The target is a GNAT superfamily N-acetyltransferase from Nonomuraea: MSWMSAEQAAAWHAVVAASIGHDLPGESAPTPEQVHARLTTAAPDGRRLFWLAAEDDGAVVGVAGLRLFTEQGRDHLAELELHVHPDRRRRGVGSHLLTTAIFAVQVERRRGLLTSAVADGPGDAFCAARGFLRHLTLSHVLLDLAGADDSAADASHPGYERIAEIESVNAEDDARVLAVNRRLGFLPYRRTHEYRLDVTP

The starting binder is a 119-residue nanobody: QVQLVESGGGLVQAGGSLRLSCAASGSISSDNQMGWYRQAPGKQRELVATIASTGITNYADSVKGRFTISRDNAKNTVYLQMNSLKPEDTAVYYCRHASLEGGSLDDYWGQGTQVTVSS

In silico complex, binder last:
Amino acid sequence: MSWMSAEQAAAWHAVVAASIGHDLPGESAPTPEQVHARLTTAAPDGRRLFWLAAEDDGAVVGVAGLRLFTEQGRDHLAELELHVHPDRRRRGVGSHLLTTAIFAVQVERRRGLLTSAVADGPGDAFCAARGFLRHLTLSHVLLDLAGADDSAADASHPGYERIAEIESVNAEDDARVLAVNRRLGFLPYRRTHEYRLDVTP
Amino acid sequence: QVQLVESGGGLVQAGGSLRLSCAASGSISSDNQMGWYRQAPGKQRELVATIASTGITNYADSVKGRFTISRDNAKNTVYLQMNSLKPEDTAVYYCRHASLEGGSLDDYWGQGTQVTVSS
């Protein structure tokens, strides 16, 4: 298990928020509190390692997280999350973090490094250029409930929450599930690729 | 092929300072990472500090604020300035040179230099 200080979690959040704001306009970034909680809470199915990459002035410009699965059947795998501040891309920050993460994968005796990237985005190009191979494409579909807003008039009830949308994430080649989602009014809004890099010990 | 020559290790009292150097020679790619890892007896080798050819750095939490990594690209040499040394810093320190080409990690290690911090 790995812990971060509040200052480190804030630096991580700043990079992630900048990246989401740049790459996915209109999508809400997680709050600093959500990021801090995720980074400081024990993973239920593994251990986590974190790295922050900084410029000479100490500014954090890239972040990487590695999840080391411990569940039987998955304990040969690790999962990478990697973000580079959009104003600092194409300057070797991502490759620096990936090089560091791959060594940790080898030390932990993992043979596969997993990651995901939004299709046609900078992460997709990064993975392809670094020898990651796609093994799955996911369709993210959304049901917008805006015309079904129901509870603002009764906000005094405990536990009442307004739900504006419902998301489902499915393999792009699962025709049955996608057909059901279309009949229910879900519309596709994003594709992500799941990538794997084989790592020689 | 890359060859690494480390120097600067030794015995020092707690609170003291040491400076490690590592000179790289051979087929040095322009896009590489150099750095220092350490291994205490009975423990796994751990990252201390890394620096990209572009100057981007990463530090282990336990050394941040006490250790400073730097490099001289013209000499292909990386330095680790270690201040405020603690007995817990006692380990063999290894220099690493790494590059990533098409998903394949190409890395080299020095023989290691002993750092011993006495209380």

The site spans the target's helix bearing H96, T99 and F103, its strand from W51 to A54, the acidic loop residues E55 and D56, and a patch around R130. Numbering is sequential along each chain and follows no antibody scheme. All structures and outcomes here are computed predictions, untested in the laboratory. Each mutant is made from, and compared with, the best design so far, called the incumbent.

Q: The binder's G55, in CDR2, only grazes the target's A54 and D56. What does G55→N do?

A: Predicted affinity rises, and this mutant becomes the incumbent. N55 grazes the same residues, so the contacts do not explain the gain.

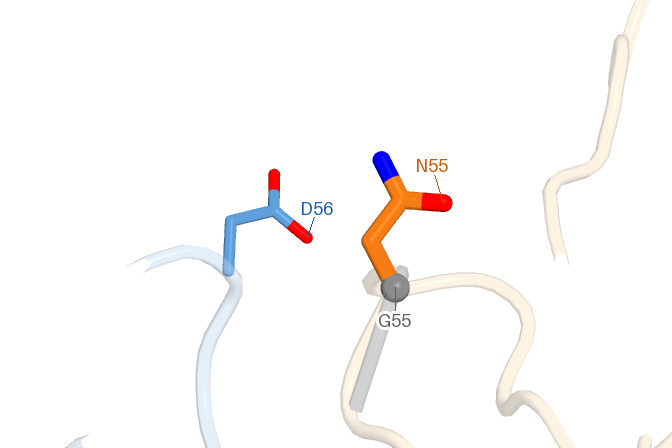
G55→N beside the target's D56, with the old residue in gray, the new side chain in orange and target residues in blue. These views use one predicted model apiece and draw its polar contacts as dashes; the description keeps to bonds found in a majority of the models.

Q: The binder's Q33, in CDR1, hydrogen-bonds to the target's H96 and T100 and rests against H96 and T99. The binder's T54 bonds to the backbone of target R91. What follows from Q33→A with T54→G?

A: The calculation strongly disfavors the pair. The binder can no longer be placed reliably. Both side chains shrink, and either loss could be responsible.

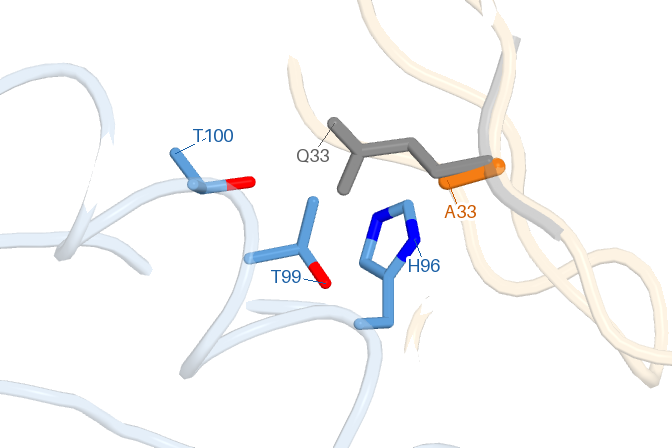
Q33→A, with the mutant laid onto the earlier pose beside the target's H96, T99 and T100.

Q: The binder's A52 sits against the target's H96. How does A52→F fare?

A: Predicted affinity falls steeply. No dependable binding arrangement emerges, plausibly because a phenyl ring cannot fit where a methyl group meets the helix.

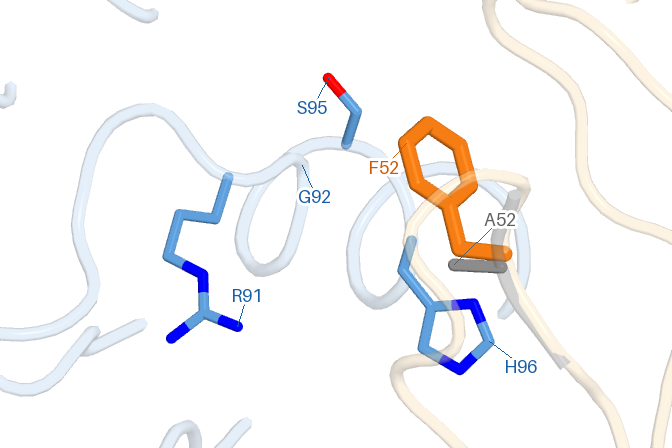
A52→F with the target's R91, G92, S95 and H96.

Q: What about Q33→A alone, at the glutamine that meets the target's H96, T99 and T100?

A: It is heavily disfavored, and again the model settles on no convincing complex. This change is thus damaging even with the binder's T54 intact. Alanine is probably too short to reach the helix.

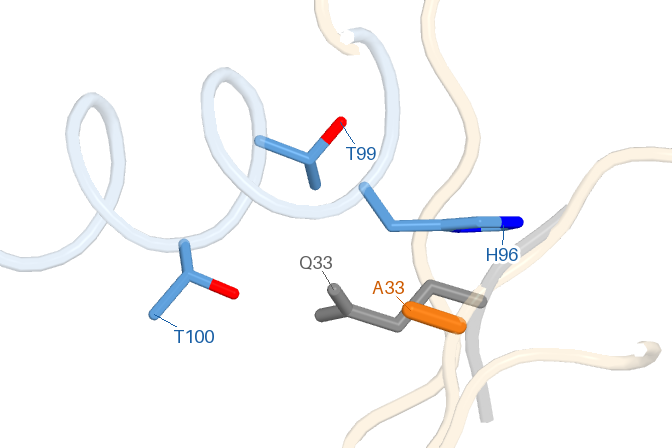
Q33→A with the target's H96, T99 and T100.

Q: The binder's T57 hydrogen-bonds to the backbone of target A54, while its N58 lies against target W51 and bonds to the backbone of L52. What happens with T57→V and N58→V?

A: Predicted affinity rises sharply, and both changes join N55 in the incumbent. V57 keeps the backbone-to-backbone bond with target A54 and now nestles against that residue, while V58 covers target W51 and A53. The binder's framework residues Q44 and R45 also reach the target's V107 and F103, respectively. Valine favors extended backbones and likely suits this nonpolar stretch of strand, though neither change can be credited alone.

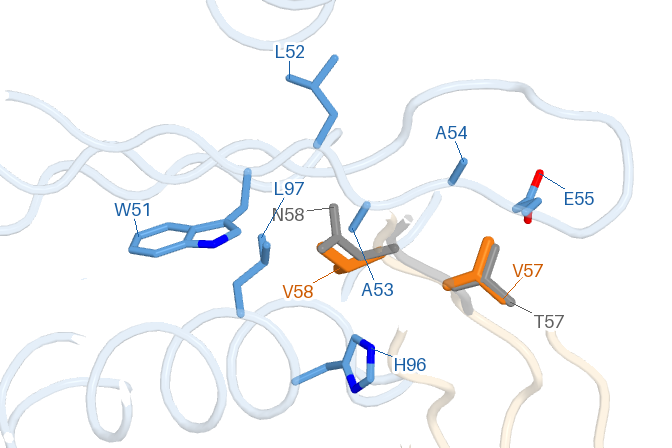
T57→V and N58→V with the target's W51 to E55, H96 and L97.

Q: The binder's I51 just brushes target H96, as its N55 does target A54 and D56. What comes of I51→R with N55→D?

A: Predicted affinity is about the same, so the incumbent stays. R51 forms a salt bridge with target D56. D55 touches target E55 and makes a backbone bond with D56, but brings its negative charge close to both, and the binder's I56 loses target A53 and A54. These gains and costs may cancel.

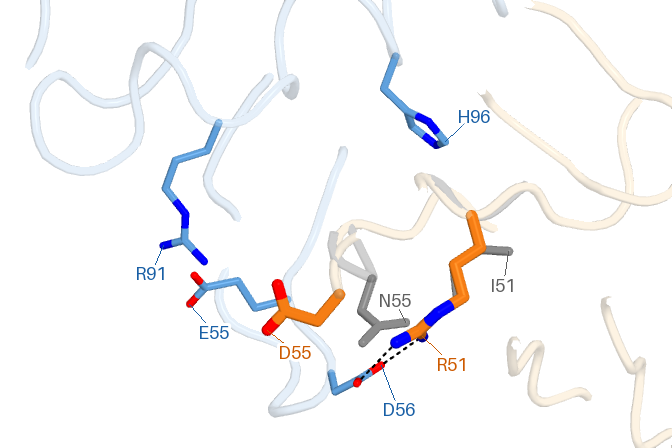
I51→R and N55→D with the target's E55, D56, R91 and H96.

Q: The binder's Y59 has only glancing contact with the target's L52. What is the effect of Y59→R?

A: The calculation has no real preference, and the change is not kept. R59 is just as marginal, probably leaving its charge without a partner.

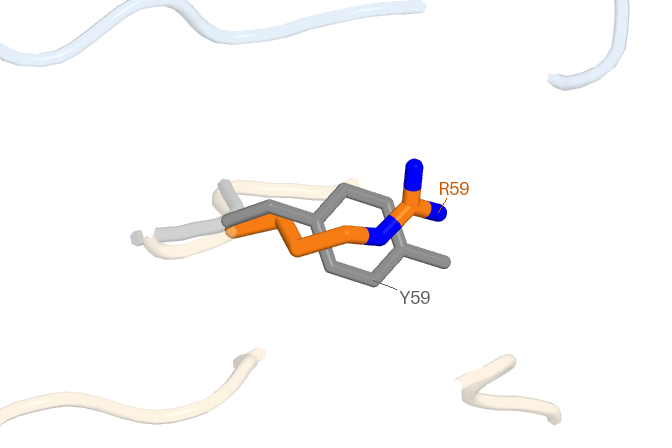
Y59→R, with no target residue near enough to be drawn.

Q: In CDR3, the binder's R96 leans on the target's F103. How does R96→S compare?

A: It comes out level with the incumbent, which is retained. Serine makes no lasting contact, and the binder's R45 also leaves F103, but its A98, L105 and D107 now meet the ring. Those residues may compensate.

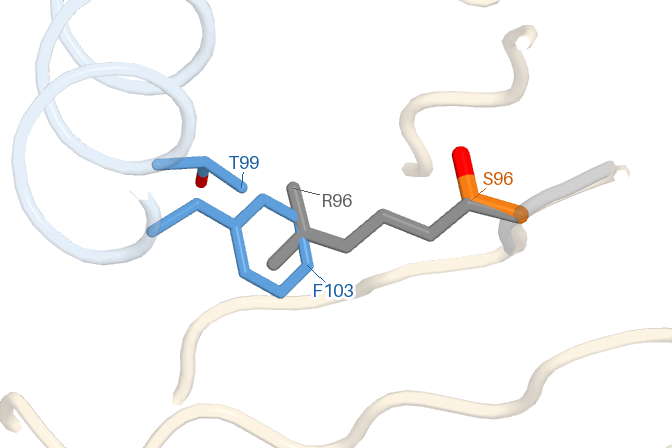
R96→S with the target's T99 and F103.

Q: The binder's V58 covers target W51 and A53, and its R96 meets target F103. What if V58→T is paired with R96→Q?

A: Predicted affinity falls. T58 keeps W51 and hydrogen-bonds to target H96 but loses A53, while Q96 scarcely reaches F103. The binder's Q33 and I56 each give up a hydrogen bond to H96. Since serine is tolerated at binder position 96, the likelier cause is trading a methyl for a hydroxyl at 58, although that change is not isolated.

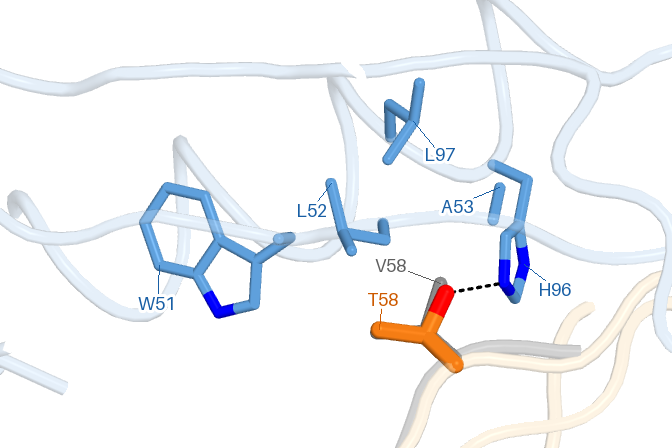
V58→T with the target's W51, L52, A53, H96 and L97.

Q: The binder's Q33 offers both hydrogen bonds and packing to the target's helix at H96, T99 and T100. What does Q33→H bring?

A: Predicted affinity holds steady, and glutamine stays. H33 lies against target H96 without the former hydrogen bonds. Set beside the alanine result, this suggests that filling the space matters more than those bonds.

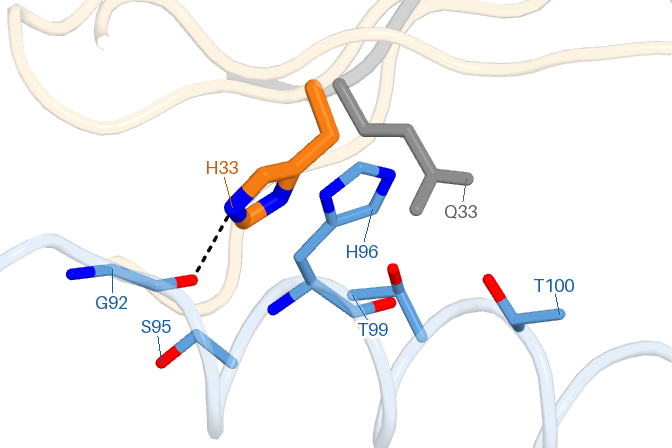
Q33→H with the target's G92, S95, H96, T99 and T100.

Q: The binder's L100 touches target L98 and I102, on the same helix that its Q33 bonds to. How do Q33→L and L100→M do together?

A: The pair is neither favored nor disfavored, and is set aside. L33 contacts target H96 and T99 with no polar group, again suggesting that bulk is what counts. M100 reaches target S95, L98 and R130 but leaves I102, and the binder's G103 loses its backbone bond to R130.

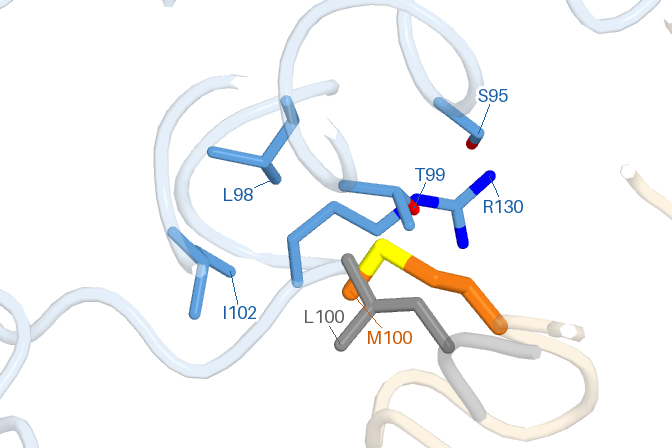
L100→M with the target's S95, L98, T99, I102 and R130.

Q: The binder's G102 skims target A129, R130 and G131, and its L105 rests on target I102. What results from G102→L with L105→M?

A: Little changes in predicted affinity, and the incumbent stands. L102 settles against target A129 and R130, whereas M105 finds no stable contact. Packing gained in one part of CDR3 may offset packing lost in another.

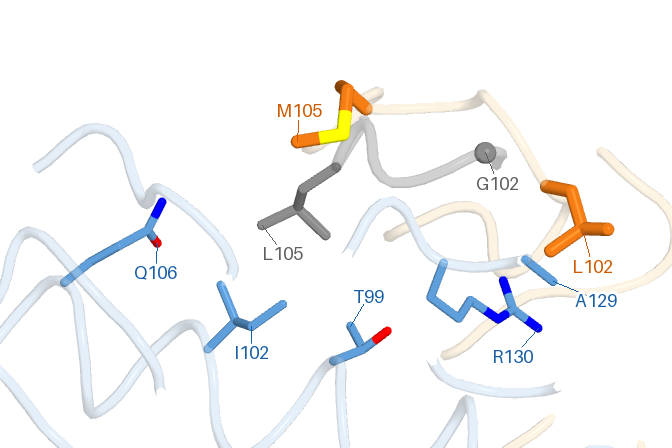
G102→L and L105→M with the target's T99, I102, Q106, A129 and R130.

Q: The binder's V58 lies over target W51 and A53, and its G103 bonds backbone to backbone with target R130. Where do V58→G and G103→Y lead?

A: To a large fall in predicted affinity. No trustworthy placement of the binder is found. Glycine would remove the packing against the strand, and tyrosine might crowd or strain CDR3, but their effects cannot be separated.

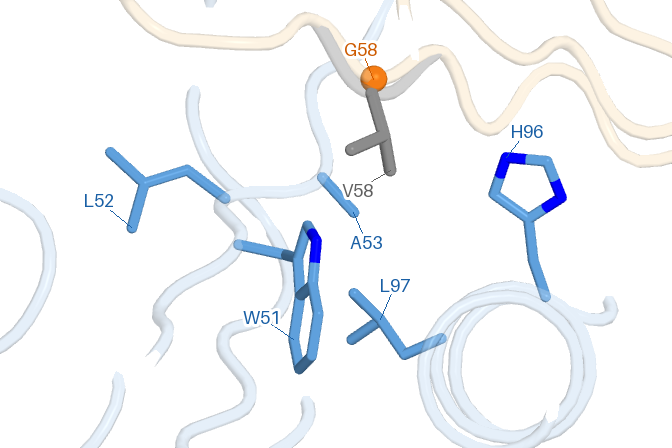
V58→G, with the mutant laid onto the earlier pose beside the target's W51, L52, A53, H96 and L97.

Q: The binder's I51 hardly meets target H96, while its R96 presses on target F103. What do I51→A and R96→V do?

A: The calculation rates this mutant about equal to the incumbent, so neither change is adopted. A51 remains peripheral, and V96 still contacts F103. Binder position 96 apparently needs no positive charge.

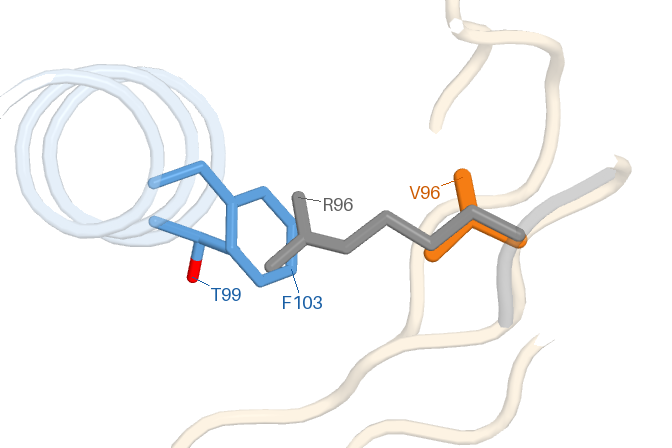
R96→V with the target's T99 and F103.

Q: The binder's T54 hydrogen-bonds to the backbone of target R91. How does the design respond to T54→F?

A: The change is strongly disfavored by the calculation. The binder shifts, with F54 lying against target A53, G92, V93 and H96 and making a backbone bond to A54. The binder's S30 and D31 now meet target H96, while its Q33 loses hold of that residue. The large ring seems to gain its contacts by displacing a better overall arrangement.

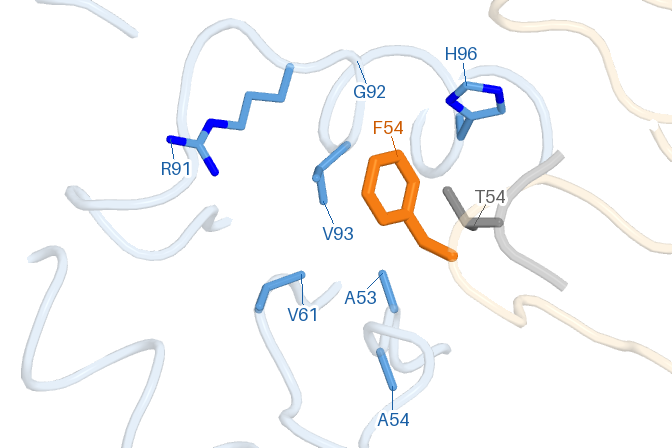
T54→F, with the old binder laid onto the new pose beside the target's A53, A54, V61, R91, G92, V93 and H96.

Q: The binder's Y59 grazes target L52, and its L100 sits against target L98 and I102. What is the outcome of Y59→F with L100→Q?

A: Predicted affinity is essentially unchanged, and the incumbent remains. F59 still only grazes L52. Q100 keeps I102, lies against target R130 and hydrogen-bonds to it, while the binder's Q44 and R45 lose their contacts with target V107 and F103. The new polar bonds may only repay the lost packing.

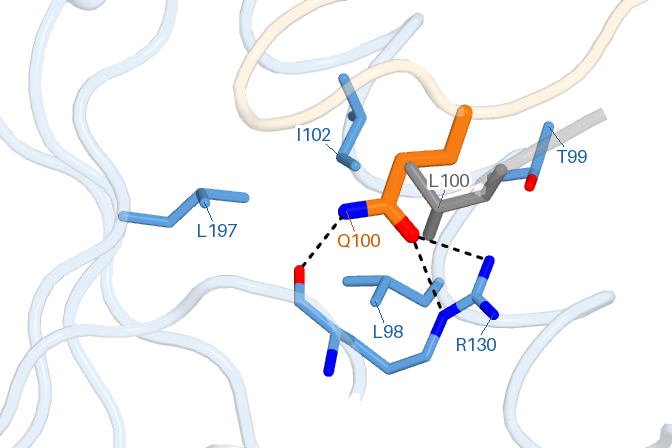
L100→Q with the target's L98, T99, I102, R130 and L197.

The best design overall carries G55→N, T57→V and N58→V. Its interface is modelled with confidence, and its predicted affinity is far above that of the start.

Its sequence is: QVQLVESGGGLVQAGGSLRLSCAASGSISSDNQMGWYRQAPGKQRELVATIASTNIVVYADSVKGRFTISRDNAKNTVYLQMNSLKPEDTAVYYCRHASLEGGSLDDYWGQGTQVTVSS

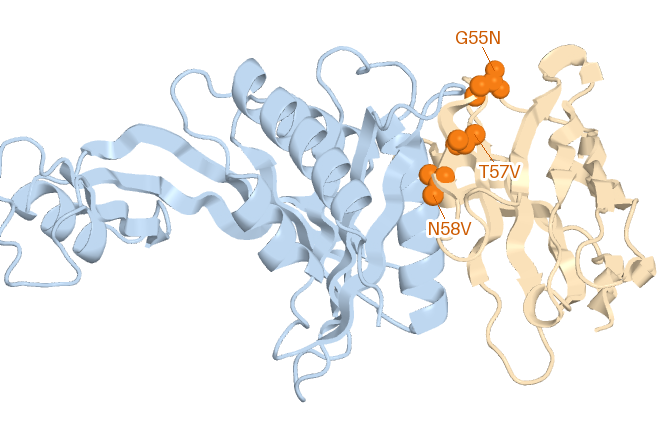
The whole final complex, with the target in pale blue, the binder in pale orange and the side chains that differ from the start as orange spheres.

Q: What does this target want from a binder?

A: The predictions favor a CDR2 that meets the target's W51 to A54 strand with a backbone hydrogen bond and nonpolar side chains: I56, followed by valines at 57 and 58. Asparagine is preferred to glycine at binder position 55, for no evident reason. Around the target's H96, they favor a small residue at binder position 52 and a substantial one at 33, where glutamine, histidine and, in a paired mutant, leucine all serve.

Further along the helix, the target's F103 is covered by the binder's Y37, R45, R96 and W109, and target I102 by the binder's L100 and L105. The binder's G103 bonds to the backbone of target R130. Binder positions 51, 59, 96, 100, 102 and 105 each accept some substitution, often as part of a pair, without predicted gain.

The calculations argue against alanine at binder position 33, a bulky ring at 52 or 54 and, less certainly because the changes come in pairs, threonine or glycine at 58 and tyrosine at 103. Mutants that add a salt bridge or hydrogen bonds while giving up packing show no rise in predicted affinity.